# Nanobody changes against a fibronectin type-III domain-containing protein

The target is a fibronectin type-III domain-containing protein from Clupeocephala: LLFSTTEFLFTPRGPQMFPCLTYLERNIRVDCEFPATYELPGPYCEYRQDGRLVGSTYPNAVTYVSIEDRRRSNVSLVSPTLCRLTWSPLADEKPFTYTCRVHQGNSWKENSMAVHHSEWSSLKTVRHGFCHW

The starting nanobody, numbered sequentially rather than by an antibody scheme, is: EVQLVESGGGLVQTGDSLRLSCAASGSISSLATMAWFRQAPGKQRELVARVLGDGTANYADFAKVRFTISRDTAKQTVYLQMSSLRPEDTAVYYCAVRDQRGEYWGQGTQVTVSS

Nothing here is measured in a lab; every structure and outcome is a computer prediction.

## R50Y+L52G+Q100K

Consider R50Y+L52G+Q100K. Does it raise, lower or preserve binding?

It sharply lowers predicted binding, and the mutant cannot be placed reliably. In the starting binder's CDR2, R50 forms a salt bridge with target E33 and a hydrogen bond to target S79, while L52 rests against target E33 and T81. Q100 in CDR3 only grazes the target. Losing the charge and the leucine's bulk may both matter.

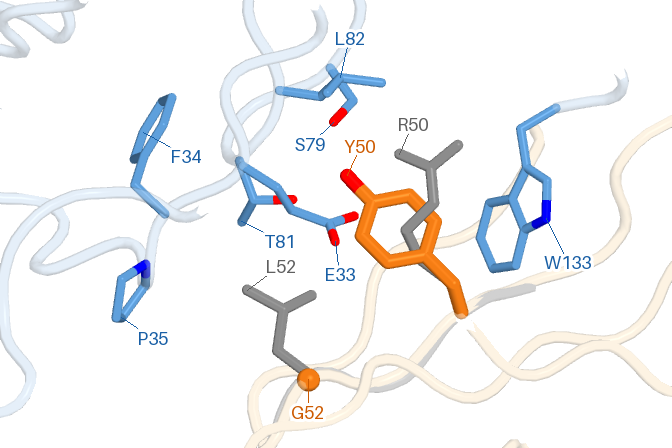
R50Y+L52G overlaid on the earlier pose near target E33, S79 and T81, with old side chains gray, new ones orange and target residues blue. Each close-up shows one of several predicted models, with close polar atoms joined by dashes; the text goes by what most predictions agree on, which may be fewer bonds.

## T33W+R50M+N58L

Does T33W+R50M+N58L reduce binding?

Yes, the predicted loss is large. Binder T33, in CDR1, hydrogen-bonds to target E33, and binder N58, in CDR2, to target T81. With R50 also replaced, three polar side chains turn hydrophobic, which plausibly suits this polar patch poorly. No dependable complex emerges to show which matters most.

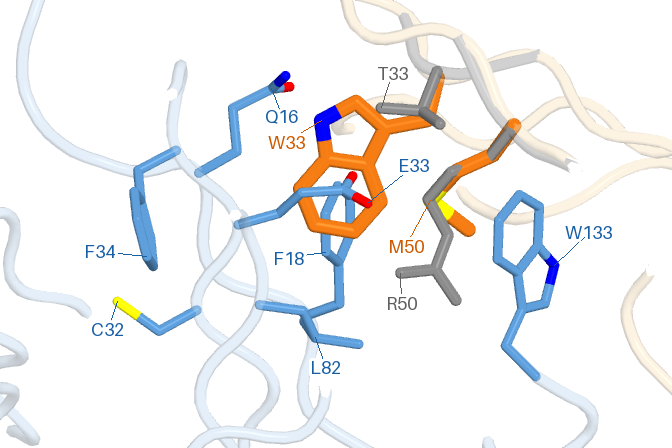
T33W+R50M overlaid on the earlier pose near target E33 and W133.

## N58D

How does N58D look for binding?

Promising: predicted binding improves. Aspartate keeps the hydrogen bond to target T81 and adds one to target S79, probably because a carboxylate is a good acceptor for both hydroxyls. Binder R50 also gains a hydrogen bond to target T81 and contact with target L82. This mutant becomes the working design.

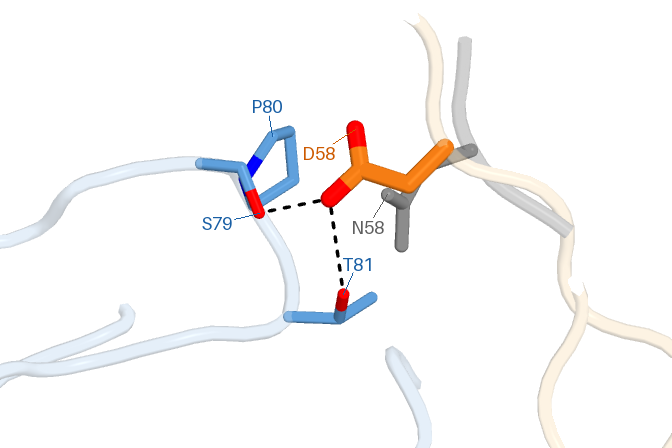
N58D beside target S79, P80 and T81.

## A35F

Is complex formation favored or disfavored by A35F?

It is strongly disfavored in the prediction. The binder's small A35, in CDR1, lies against target W133. The mutant has no trustworthy placement, but a phenyl ring likely takes up the room that the tryptophan needs.

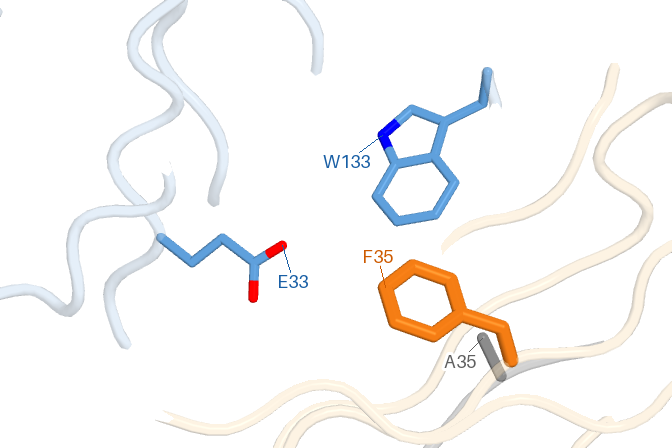
A35F beside target E33 and W133.

## T33V

Would you say T33V improves on the working design?

No, it is a large predicted step backward, with no reliable fit. Binder T33 nestles against target E33 and W133 and hydrogen-bonds to the glutamate. Valine has nearly the same shape but no hydroxyl, which suggests that this hydrogen bond is important.

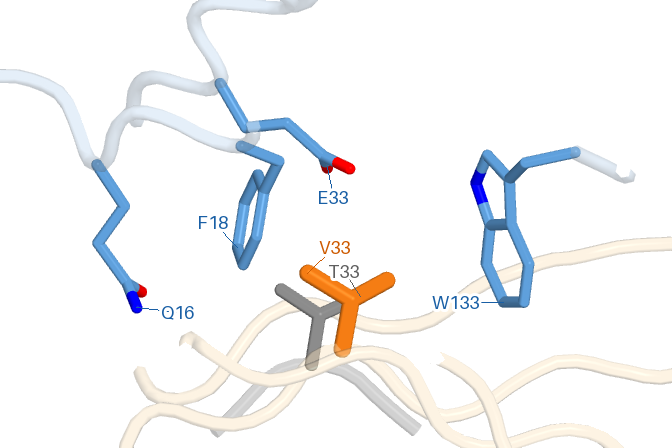
T33V beside target E33 and W133.

## V97P+R98H+Y104Q

Consider V97P+R98H+Y104Q, all in CDR3. Does binding rise, fall or hold?

Predicted binding falls steeply, leaving the complex uncertain. Binder R98 lies against target F18 and W133 and forms salt bridges with target D31 and E33. V97 only brushes target W133, and Y104 makes no lasting contact. Losing the arginine is the likeliest cause, though proline could also distort the loop.

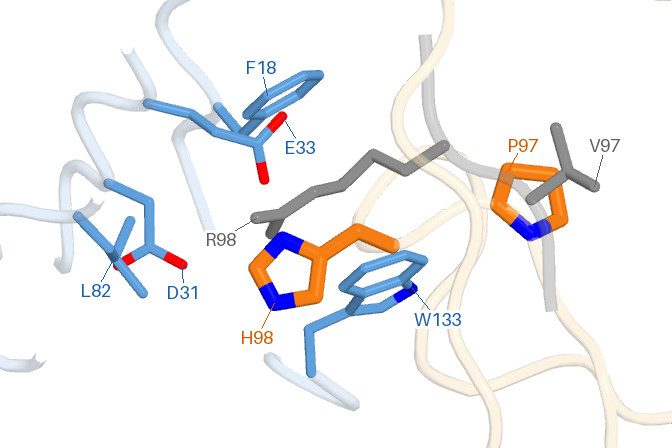
V97P+R98H overlaid on the earlier pose near target F18, D31, E33 and W133.

## D54S+T56Q+A96T

Does D54S+T56Q+A96T reduce binding?

No, it is predicted to increase it. In CDR2, T56 hardly reaches the target, whereas the longer Q56 meets target P35 and A36 and hydrogen-bonds to the A36 backbone. In CDR3, T96 keeps alanine's contact with target W133 and adds a hydrogen bond to it. Binder position 54 skims target P35 either way. Either new bond could explain the gain, and all three changes enter the working design.

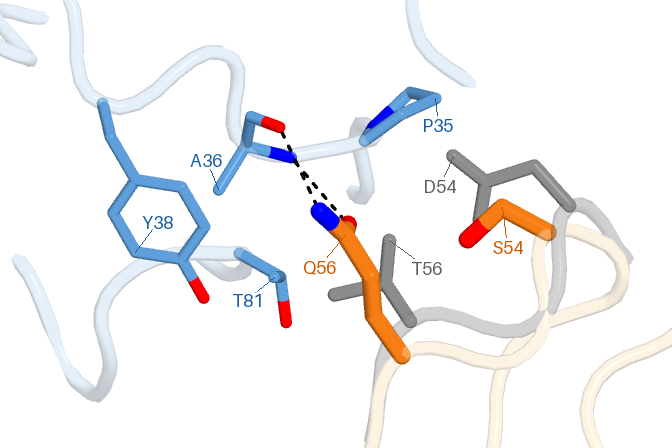
D54S+T56Q near target P35, A36 and Y38.

## R98H

How does R98H look on its own?

Very poor: predicted binding deteriorates greatly, and no convincing complex forms. Histidine is shorter than arginine and mostly neutral, so it probably cannot bridge target D31 and E33. This change is damaging even without V97P and Y104Q.

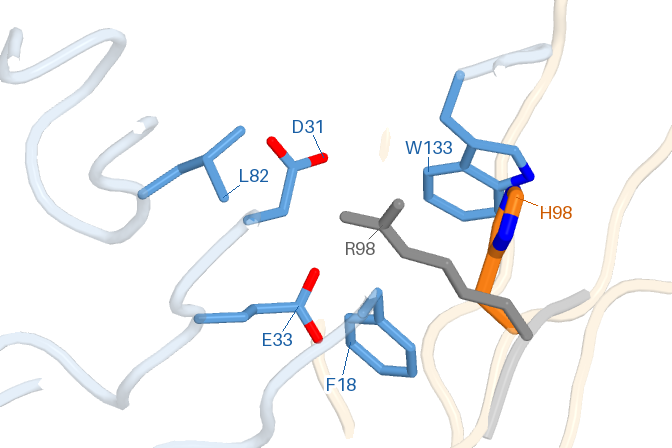
R98H overlaid on the earlier pose near target D31 and E33.

## D58T+R98S

Is complex formation favored or disfavored by D58T+R98S?

It is heavily disfavored in the model, which cannot settle on a placement. Threonine removes the carboxylate that bonds to target S79 and T81, and serine lacks the reach and charge to engage target D31 and E33. Their separate costs are unknown.

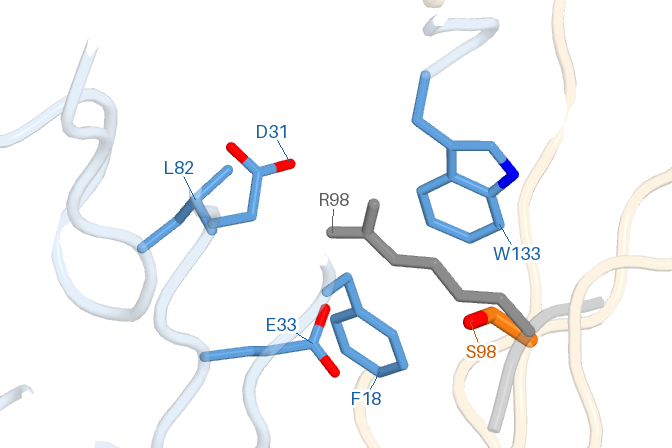
R98S overlaid on the earlier pose near target F18, D31 and E33.

## T33W+Q100S

Is T33W+Q100S an improvement on the working design?

No, it is predicted to be far worse, with an unresolved fit. Binder Q100 is peripheral, so suspicion falls on T33W. Like valine, tryptophan removes the hydroxyl that bonds to target E33, and it may also crowd target W133.

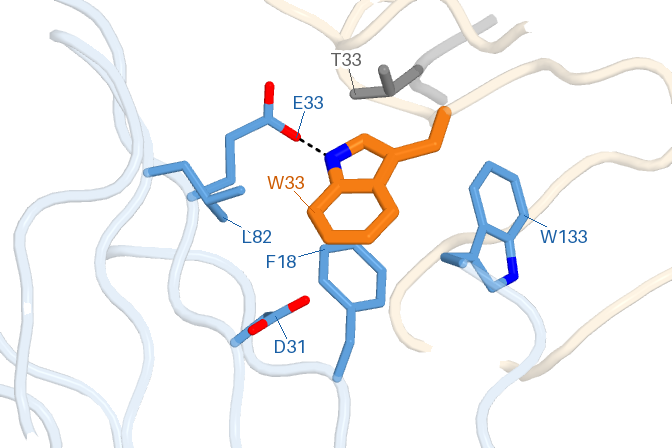
T33W beside target E33 and W133.

## R50K+D99Y

Consider R50K+D99Y. Does it raise, lower or preserve binding?

It raises predicted binding. Lysine keeps the salt bridge to target E33 and the hydrogen bond to target T81, but gives up arginine's contacts with target S79, L82 and W133. In CDR3, Y99 settles against target Q16, which D99 only skirts, while binder E103 loses a hydrogen bond to target H132. The tyrosine may outweigh these losses, but the contacts do not establish that. Both changes join the working design.

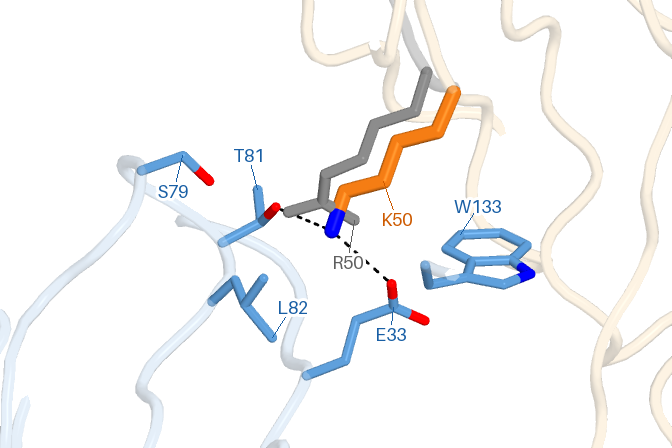
R50K beside target E33, S79 and T81.

## K50Y+R98D

Does K50Y+R98D reduce binding?

Yes, drastically in the prediction, and the arrangement becomes unreliable. The binder loses both positive charges that pair with target E33. Aspartate also puts a negative charge where target D31 and E33 would likely repel it.

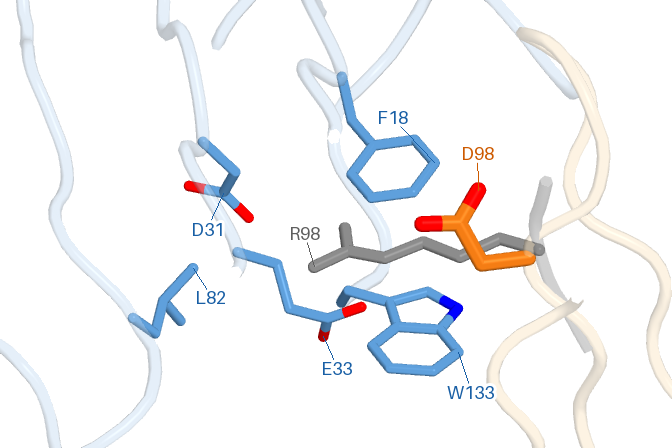
R98D overlaid on the earlier pose near target D31 and E33.

## Q56F+V97I+Y99R

How does Q56F+V97I+Y99R look for binding?

Poor: predicted binding weakens. F56 spreads over target P35, A36, Y38 and T81 but loses the backbone hydrogen bond. R99 gives up the contact with target Q16, and I97 stays marginal. Binder D58 loses its bond to target S79, while binder R98 loses its salt bridge to target E33 and sits near the like-charged target R84. The added packing apparently fails to repay these losses.

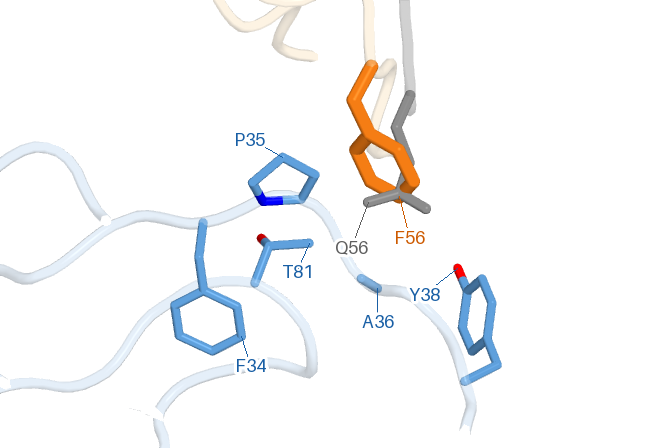
Q56F beside target P35, A36, Y38 and T81.

## K50N+D58G+Y104R

Is complex formation favored or disfavored by K50N+D58G+Y104R?

It is strongly disfavored, with no credible predicted complex. Asparagine cannot keep lysine's salt bridge to target E33, and glycine has no side chain to bond with target S79 and T81. These losses probably matter more than replacing Y104, which has no consistent target partner.

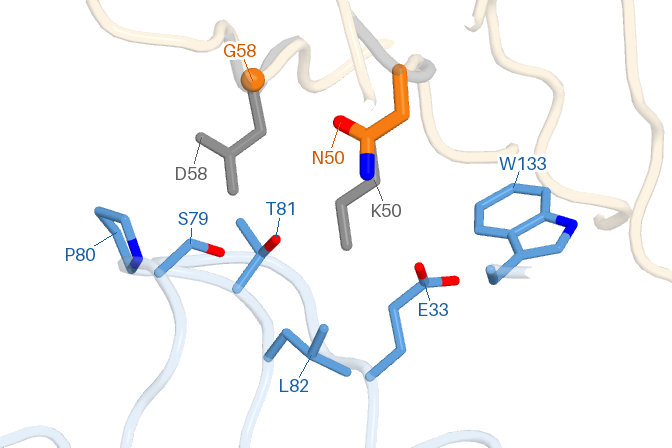
K50N+D58G overlaid on the earlier pose near target E33, S79 and T81.

## T33D+L52F+Y104N

Would T33D+L52F+Y104N improve on the working design?

No, it is a major predicted setback, and the placement is doubtful. Aspartate swaps the hydroxyl partner of target E33 for a like charge. Phenylalanine may be too bulky where binder L52 fits against target E33 and P35, while Y104N removes no stable contact. None is tested alone.

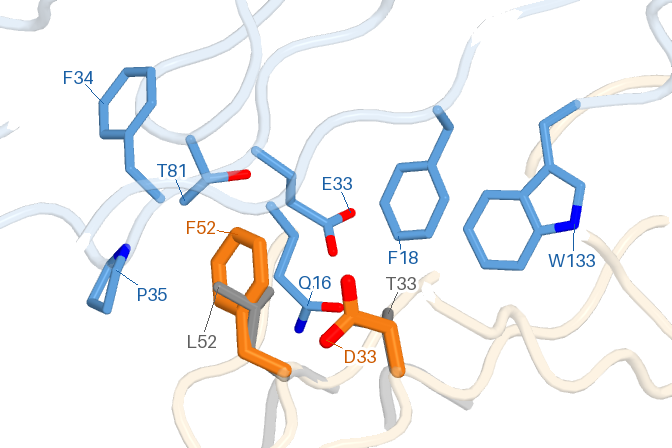
T33D+L52F overlaid on the earlier pose near target E33, P35 and W133.

## R98K

Consider R98K. Does binding rise, fall or hold?

Predicted binding falls, though less than with histidine. Lysine still lies against target F18 and W133 but forms neither salt bridge. Binder Y99 also loses target Q16, while binder E103 regains its bond to target H132. Charge alone seems insufficient: arginine's broad guanidinium group is probably what spans target D31 and E33.

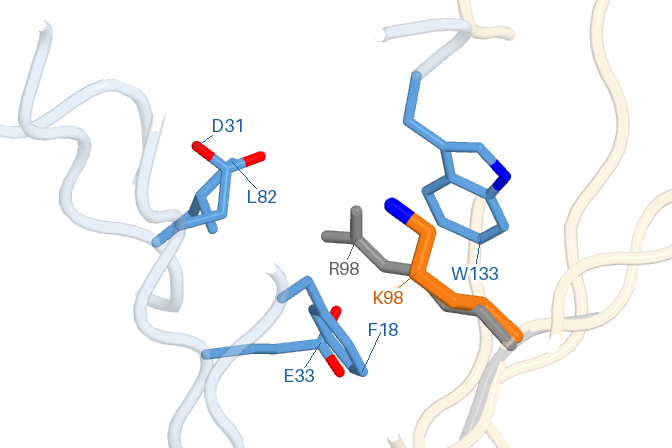
R98K beside target F18, D31, E33 and W133.

## E103R+Y104M

Does E103R+Y104M reduce binding?

Yes, it is predicted to. In CDR3, E103 rests against target H132 and W133, whereas R103 instead hydrogen-bonds to the backbone of target P19. M104 reaches target L2 and binder R101 gains contacts with target M113 and A114, but framework W105 loses target W133. The new contacts seem a poor trade for enclosing that tryptophan.

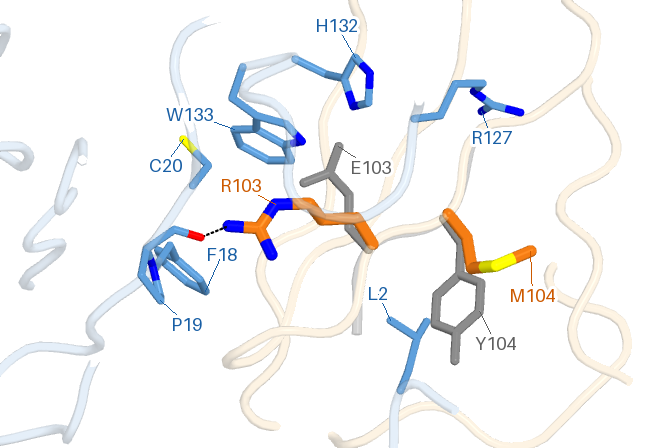
E103R+Y104M near target L2, P19, H132 and W133.

## What does this target want from a binder?

The best design carries R50K+D54S+T56Q+N58D+A96T+D99Y and is predicted to bind far better than the start, with a confidently modelled interface.

Its sequence is: EVQLVESGGGLVQTGDSLRLSCAASGSISSLATMAWFRQAPGKQRELVAKVLGSGQADYADFAKVRFTISRDTAKQTVYLQMSSLRPEDTAVYYCTVRYQRGEYWGQGTQVTVSS

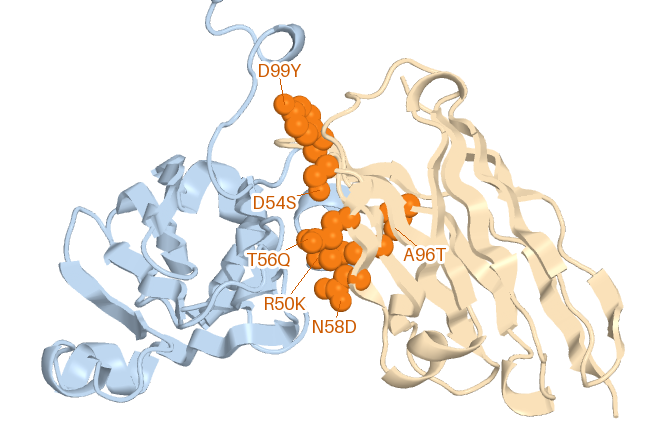
The final complex, with the target pale blue, the binder pale orange and side chains that differ from the start as orange spheres.

The predictions favor a binder that satisfies target D31 and E33. That means arginine at binder position 98, a positive charge at 50 and threonine's hydroxyl at 33. They also favor a snug pocket for target W133, lined by binder T33, a small A35, F37, T96, R98, E103 and W105.

Around this core, aspartate at binder position 58 suits the hydroxyls of target S79 and T81, and binder L52 covers target E33 and P35. Binder Q56 bonds to the backbone of target A36 and binder Y99 rests on target Q16, although these two, like T96, are only seen to help alongside other changes.

The predictions argue against bulk at binder positions 33 and 35, negative charge facing the target's acidic pair, replacing R98 even with lysine, and trading hydrogen bonds or salt bridges for hydrophobic surface.